Editing a nanobody against a bacterial DUF2190 family protein

Target, a bacterial DUF2190 family protein: MSATFIHDGCYLDYTPPADVLAGAVVVLADALGITRRPIPAGTLGALAMEGVFDVARTPGGVIPQGTRLFWDAAGQRATLTGVDPVTAIANRTLGIAALDSPDTAVAIRVRLNHFG

Starting nanobody, numbered sequentially along the chain: QVQLVESGGGLVQAGGSLRLSCTASGRTSSIDSVAWFRQAPGKERDRVSAINLSVDYTWYHDSVKGRFTISRDNAKNTVYLQMNSLKPEDTAVYYCAAIQLLLGAGGTERYYWGQGTQVTVSS

Folding the sequences together gives this model.
């Protein structure tokens, strides 16, 4: 058997080892998901694998619509940097900027898991 | 759960070369990257170079770019720092650090440090 359909994949099942708040960006092996509701430790919940979300952003600079964004897990923010220079950890791709984001913004609207 | 052993430090004349080694043991499969740091007396620990263990990525601080080369041998769980054209300002204790990003929401990074190895570059 090569493949069997289970569901459309807009969400993944996720059971966190510790409590997770709504709106958390969850780092998986090579990908990200976002919680839309709190998930208590040990409880089966769901990670959004698509959608448009506002997240904290790296300070400084204008970020045009459509820019590829990465997730800085240690800093808990969207970044333009594909690899964290402090840790050399490859940042997971977050998605693309859904709107222009001015240099004064503290948040950025992201289309999750859609890449160029 | 990861132990690191540095080796290869020593005394060398300006213009000379040294090769540092960082060998990991324990639960090494969970390590994302290895970085070399250095610390001169009375100064903060500075980043020197870094390598990701899975993707093809290396990074060098501008002060060492072109003179130092980081590489890895995953079969031996070892990362190397080849240091050429050494200058007296490269004198420091060199540390390797293995870095693991814990999965989940918290962005928690776990660092494992070696004991450090002294590099001394004389005029």
């Amino acid at each position: 058997m090569s493949a069997t359909f289970i569901h459309d994949g807009c969400y993944l099942d996720y059971t966190p080892p510790a409590d997770v708040l709504a709106g958390a960006v969850v780092v998986l092996a090579d990908a990200l998901g976002i919680t839309r509701r709190p998930i208590p430790a040990g409880t089966l919940g769901a990670l959004a694998m698509e959608g448009v979300f506002d997240v904290a952003r790296t300070p400084g600079g204008v970020i045009p619509q459509g820019t590829r964004l990465f997730w800085d897990a240690a800093g808990q923010r969207a970044t333009l940097t594909g690899v964290d220079p402090v840790t050399a950890i490859a940042n997971r791709t977050l998605g693309i900027a859904a709107l222009d984001s001015p240099d004064t913004a503290v948040a950025i609207r992201v289309r999750l898991n859609h890449f160029g | 759960q990861v132990q690191l052993v540095e080796s290869g430090g020593g005394l060398v004349q300006a213009g000379g070369s040294l090769r540092l080694s960082c060998t990991a043991s324990g639960r090494t499969s969970s390590i994302d990257s290895v970085a070399w740091f250095r610390q001169a007396p009375g100064k903060e620990r500075d980043r020197v170079s870094a390598i990701n263990l899975s993707v093809d990525y290396t990074w060098y601080h501008d002060s060492v770019k072109g003179r130092f080369t980081i590489s890895r041998d995953n079969a031996k769980n070892t990362v190397y720092l080849q240091m050429n054209s050494l200058k007296p300002e490269d004198t420091a204790v060199y540390y390797c650090a293995a870095i693991q990003l814990l999965l989940g929401a918290g962005g928690t990074e776990r660092y494992y440090w070696g004991q450090g190895t002294q590099v001394t570059v004389s005029s």

All structures and outcomes here are computed predictions about the interface, not measurements.

1. After L101→R, A105→V and G106→A in the binder's CDR3, the predicted affinity is lower. R101 gives up leucine's contact with target A73 and hydrogen-bonds to target A90's backbone, but sits near the similarly positive target R92. V105 adds target V26 to its V20 contact while losing a backbone hydrogen bond to target Q76. A106, like the glycine, only grazes the target. The starting design stays.

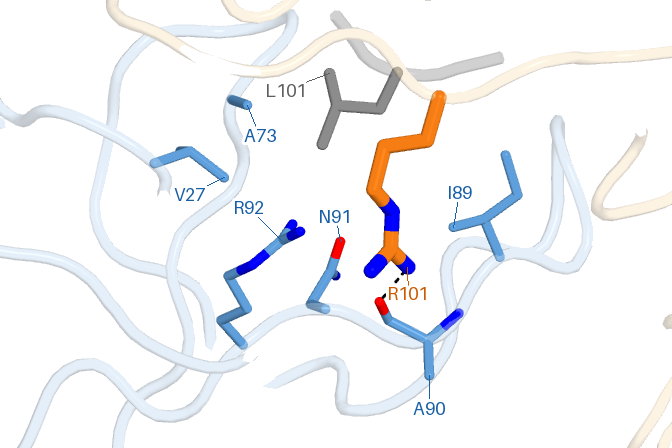
L101→R near target A73, A90 and R92, with old side chains gray, new ones orange and target residues blue. The close-ups each come from a single predicted structure, whose polar contacts are dashed; some don't hold up in repeat predictions, and the text doesn't count them.

2. Honestly, the N52→Y, Y57→L mutant looks like a big step backward, with no reliable binding pose predicted. In CDR2, N52 hydrogen-bonds to target A88's backbone and Y57 rests on target V83 and A88. A bulky ring may not fit the first role, and leucine may cover too little surface for the second. Neither edit is kept.

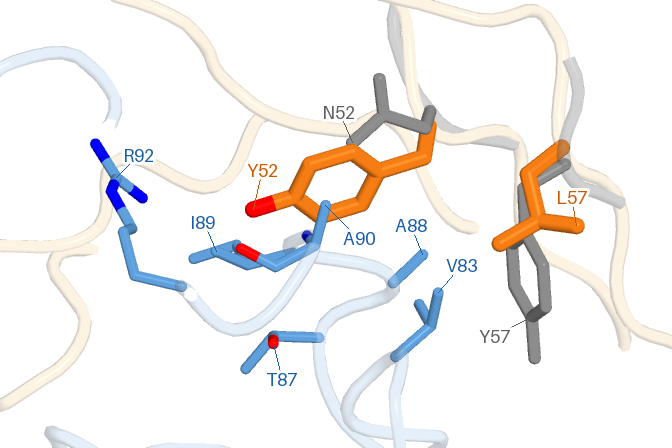
N52→Y and Y57→L overlaid on the earlier pose, near target V83 and A88.

3. Summary for Q100→E, L101→R and A105→V: a predicted improvement, and now the best design so far. R101 again bonds to target A90's backbone, and V105 touches target V20. Binder D32 also gains a bond to that A90 backbone, and binder A50 meets target T87 as I99 leaves it. E100, like the glutamine, has no stable contact. Relative to design 1, either adding E100 or keeping G106 could explain the difference.

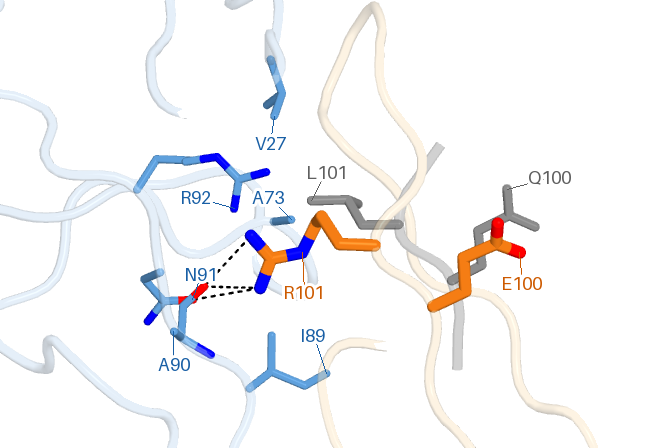
L101→R and Q100→E, with target I89, A90 and R92.

4. Taken as a pair, Y57→K and G104→D appear to strongly disfavor binding, and no dependable pose is computed. Binder Y57 covers target V83, P85 and A88 and bonds to P85's backbone, while binder G104 pairs backbone to backbone with target V27. Charged side chains probably suit these largely nonpolar spots poorly. Design 3 stands.

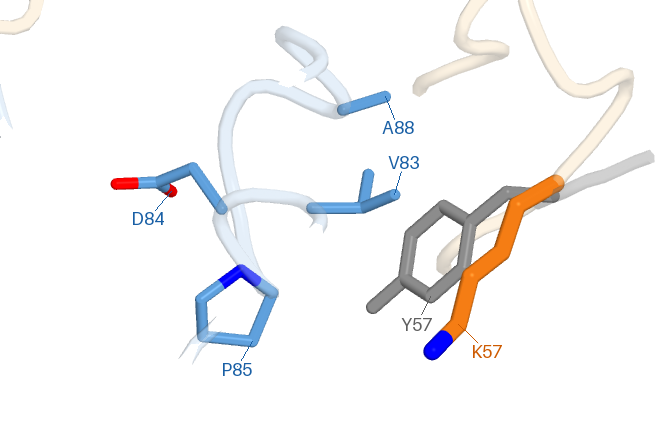
Y57→K overlaid on the earlier pose, beside target V83, P85 and A88.

5. Per the model, S33→W with R101→Q probably impairs recognition severely, leaving the pose uncertain. The small CDR1 serine bonds to target T87's backbone and sits against target A88, where tryptophan may have no room. Glutamine may also fall short of arginine's reach to target A90. Both edits are dropped.

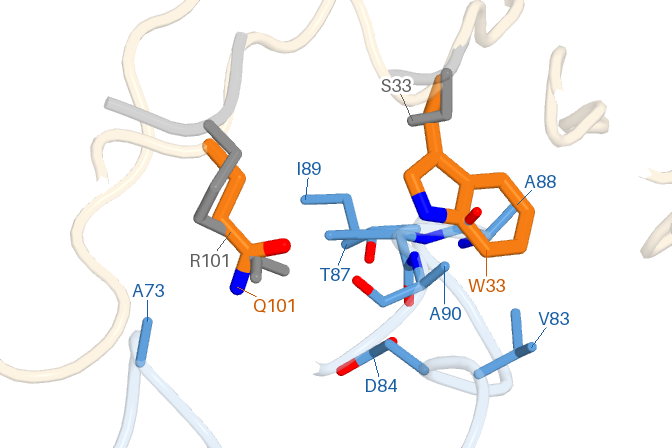
S33→W and R101→Q overlaid on the earlier pose, near target T87, A88 and A90.

6. After R101→L and V105→A, the predicted affinity is much lower. Leucine touches target R92 but cannot make arginine's side-chain bond to target A90, and A105 still contacts target V20. This reversal leaves only Q100→E on the starting sequence, so E100 alone does not account for design 3's gain. R101 and V105 stay.

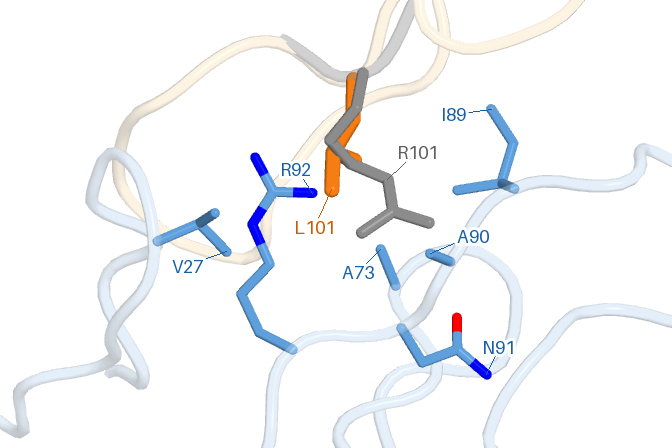
R101→L beside target A90 and R92.

7. Honestly, the A50→S, G104→F, G107→H mutant looks like a large step backward in the prediction. S50 adds a bond to target V86's backbone, but F104 trades the backbone pairing with target V27 for contact with target P17, and H107 has no lasting contact. Binder L103 leaves target L28, binder W59 loses its bond to target P85, and framework R47 shifts from target V86 to T87. The phenylalanine may be displacing CDR3. Design 3 remains.

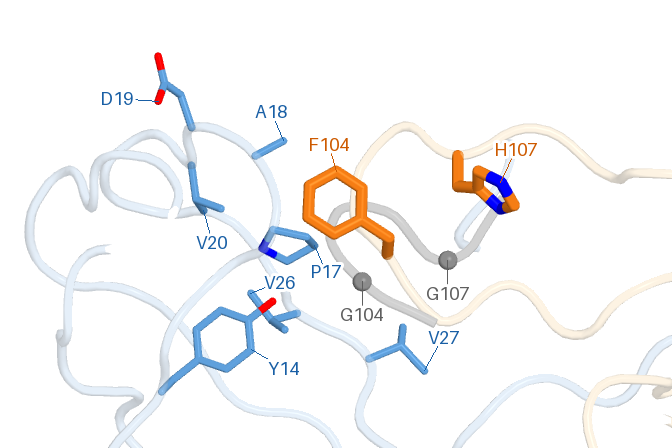
G104→F and G107→H, with target P17, V20 and V27.

8. Summary for A50→Y and Y57→T: a major predicted setback, without a trustworthy pose. Binder A50 lies against target T87, so a tyrosine could crowd that loop. Threonine is probably too short to span target V83, P85 and A88 as Y57 does. The pair is discarded.

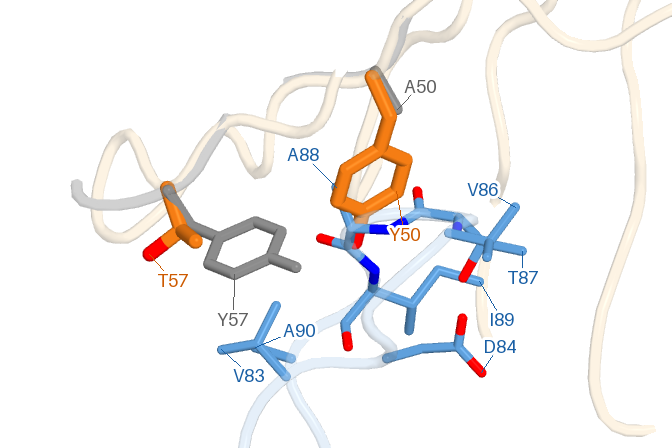
A50→Y and Y57→T overlaid on the earlier pose, near target V83, T87 and A88.

9. Taken together, A50→L, Y57→G and L102→V appear to disfavor binding heavily, and the predicted pose is unreliable. Binder L102 only brushes target V27, so the likelier causes are extra bulk against target T87 and loss of the ring at 57. As in design 8, those effects cannot be separated. Nothing carries forward.

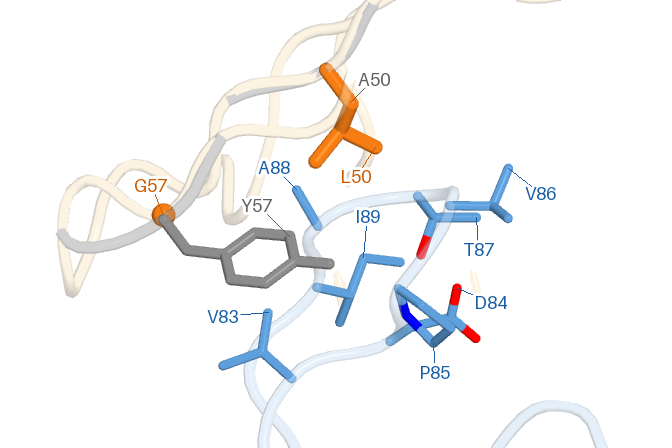
A50→L and Y57→G overlaid on the earlier pose, near target V83, P85 and T87.

10. Per the model, L102→V with G107→E probably impairs recognition. Both CDR3 positions lose their faint contact with target V27. More telling, neighboring binder G106 loses its backbone hydrogen bonds to target V25, W71 and Q76, although L103 gains target A29 and V105 gains target V26. The loop may need glycine's flexibility at 107 to seat G106. Design 3 holds.

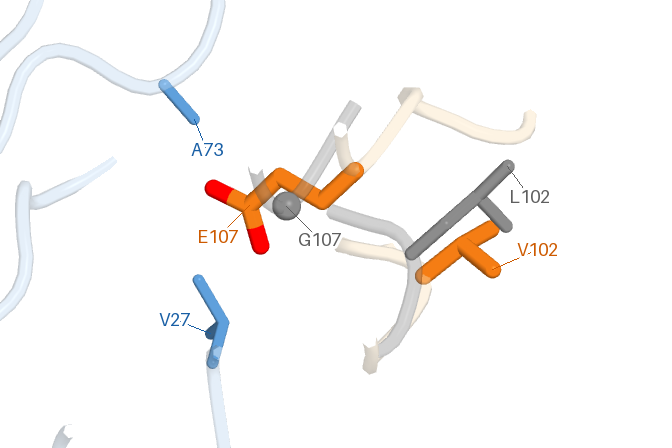
L102→V and G107→E, with target V27 and A73.

11. After D32→S, L102→I and L103→N, the predicted affinity is lower. N103 keeps contact with target L28 and adds a hydrogen bond to target R92, which binder R101 now also touches. However, I102 drifts off target V27, and S32 only skims target I89, without aspartate's bond to target A90. That CDR1 loss plausibly outweighs the gains, and the edits are dropped.

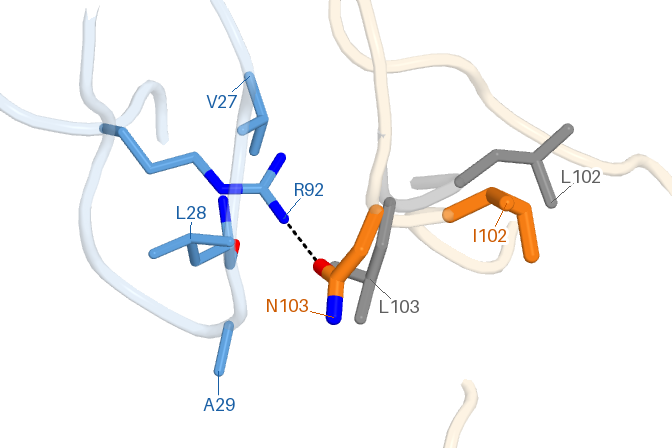
L102→I and L103→N near target V27, L28 and R92.

12. Honestly, the R101→H, G104→W, V105→Y mutant looks like a big step backward, and the model cannot place it reliably. Histidine may not reach target A90 as arginine does. Adjacent large rings could also obstruct the close approach of binder 104 to target V27 and 105 to target V20. Design 3 stays.

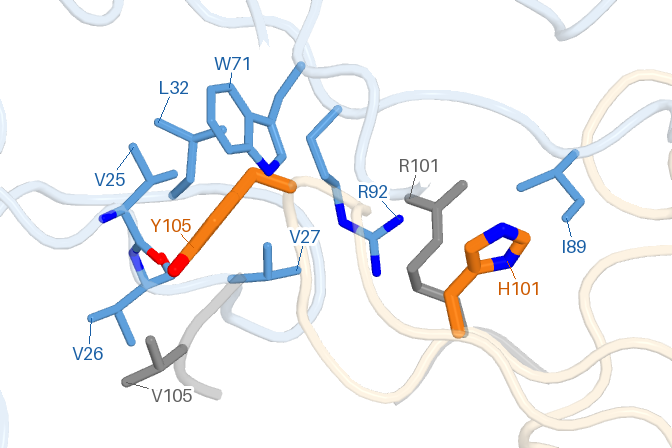
R101→H and V105→Y overlaid on the earlier pose, with target V26, V27, I89 and R92.

13. Summary for L103→V, G104→F and G106→Q: a large predicted setback. This time F104 keeps the pairing with target V27 and touches target P17, A18 and V20. But Q106 loses glycine's bonds to target V25, W71 and Q76, even if binder V105 picks up Q76. V103 loosens from target L28, and binder A50 and W59 lose their T87 contact and P85 bond on the target. Added packing apparently cannot compensate, and none of this is kept.

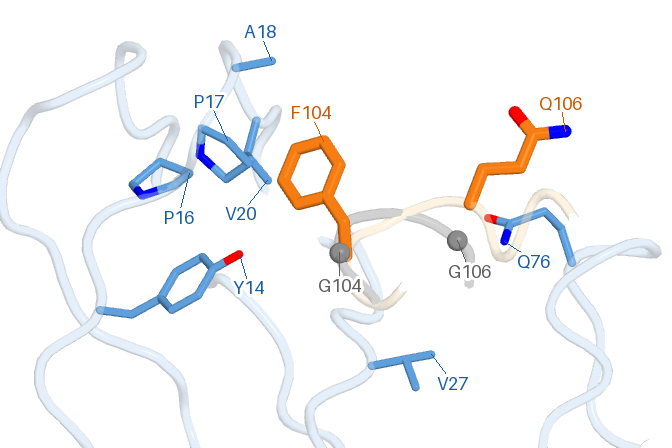
G104→F and G106→Q near target P17, V20, V27 and Q76.

14. Taken as a pair, E109→D and Y111→F appear to strongly disfavor binding in the model. D109 still contacts target I89, and F111 loses only a slight touch on target T87. These small contact changes do not explain so large a drop. Design 3 stands.

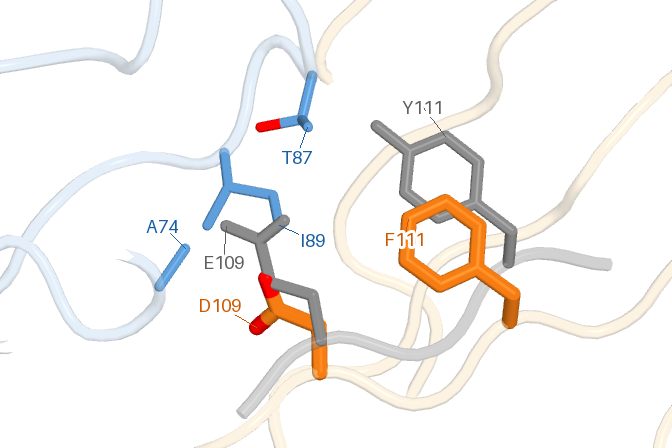
E109→D and Y111→F near target T87 and I89.

15. Per the model, D32→F, L103→V and G106→T probably impair recognition badly, with no credible pose. Phenylalanine cannot make D32's side-chain bond to target A90, and valine shortens the reach to target L28. Branched threonine may also keep the binder backbone away from target V25, W71 and Q76. All are discarded.

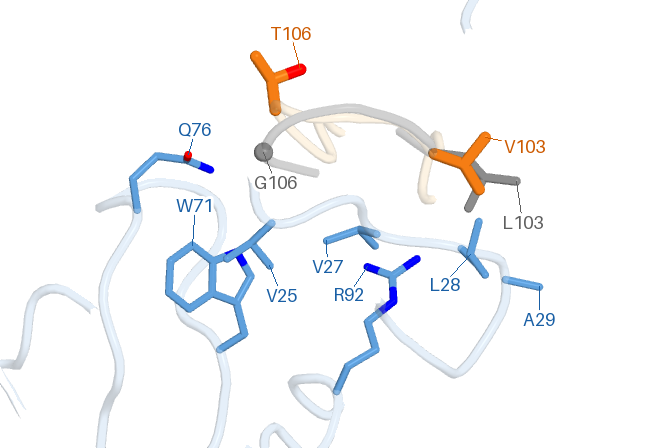
L103→V and G106→T, with target V25, L28, W71 and Q76.

16. After L103→P and E109→L, the predicted affinity is higher, making this the best design so far. P103 keeps contact with target L28, L109 keeps target I89, and binder R101 gains packing against target R92. Leucine is a more natural partner for isoleucine than a charged glutamate is, and proline may steady CDR3. Either could be responsible.

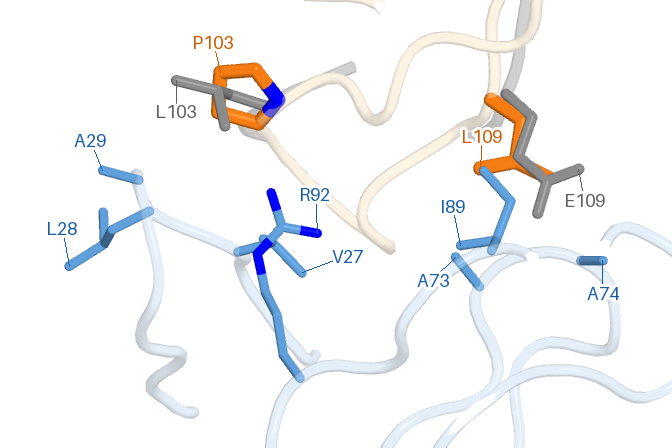
L103→P and E109→L near target L28, A73 and I89.

17. Honestly, the S33→P, I99→A, G106→K mutant looks like a large step backward, with no dependable pose predicted. Proline removes the hydroxyl available to bond with target T87, and alanine shrinks the CDR3 contact with target I89. Lysine adds bulk where the binder backbone approaches target V25, W71 and Q76. Design 16 stays.

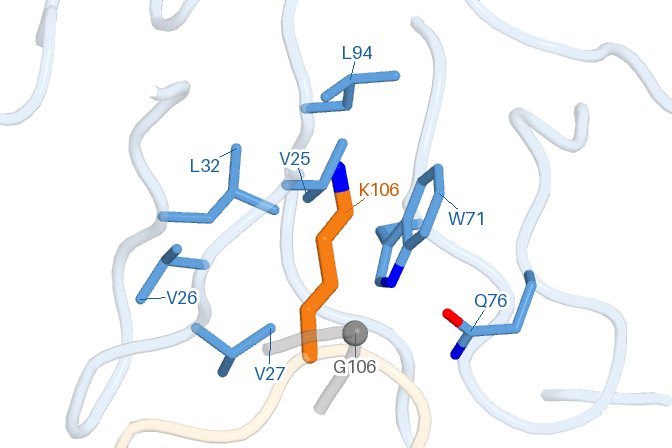
G106→K overlaid on the earlier pose, near target V25, W71 and Q76.

18. Summary for L53→R and T108→P: a predicted improvement, and the new best design so far. Neither binder position holds a stable target contact before or after, so contacts do not explain the gain. Proline might stiffen CDR3, and arginine might suit an exposed CDR2 position better than leucine, but both ideas are guesses.

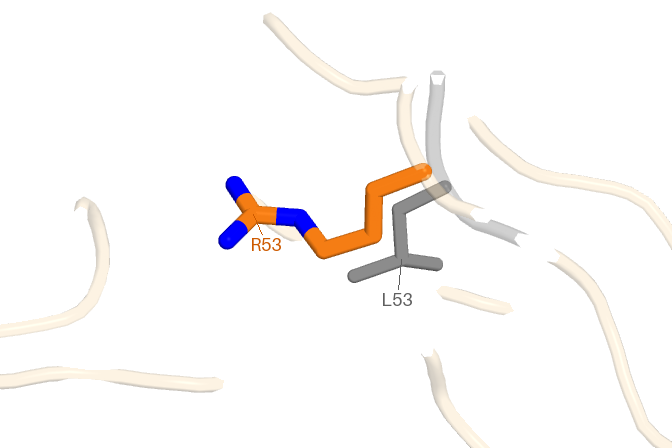
L53→R, with no target residue close enough to be drawn.

19. Taken together, D32→F and Y111→S appear to strongly disfavor binding, and the computed pose is uncertain. Binder D32 rests on target I89 and bonds to target A90, whereas Y111 only grazes target T87. Losing the aspartate is a plausible cause, as in designs 11 and 15, though it is never changed alone. Neither edit is kept.

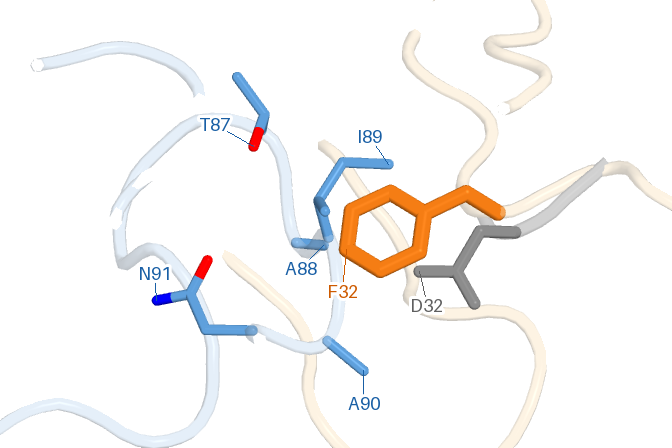
D32→F overlaid on the earlier pose, beside target I89 and A90.

The best overall is design 18, carrying L53→R, Q100→E, L101→R, L103→P, A105→V, T108→P and E109→L. It is predicted to bind far better than the start, with a confidently modelled interface.

Final sequence: QVQLVESGGGLVQAGGSLRLSCTASGRTSSIDSVAWFRQAPGKERDRVSAINRSVDYTWYHDSVKGRFTISRDNAKNTVYLQMNSLKPEDTAVYYCAAIERLPGVGGPLRYYWGQGTQVTVSS

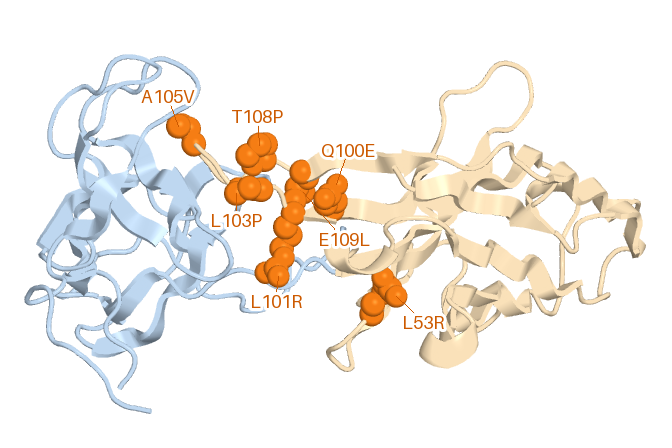
The final complex, with the target pale blue, the binder pale orange and the changed side chains as orange spheres.

For this target, the predictions favor hydrogen bonds to exposed backbone, surrounded by nonpolar packing. Along the target loop from V83 to A90, that means polar binder side chains at D32, S33 and N52, a small A50 against target T87, and aromatic Y57 and W59 around target P85. Framework R47 rests on target V86, while aliphatic I99 and L109 cover target I89. Long R101 reaches target A90's backbone and is tolerated despite the nearby positive charge of target R92.

At the target's V25 to V27 strand, the predictions favor binder glycines at 104 and 106, whose backbones bond to target V27, V25, W71 and Q76. Between them, a modestly sized nonpolar V105 meets target V20.

The changes to avoid appear to be side chains at binder 104, 106 or 107, bulk at 33, 50 or 52, and loss of D32 or the Y57 ring. Since every design combines edits, these single-position preferences remain inferences.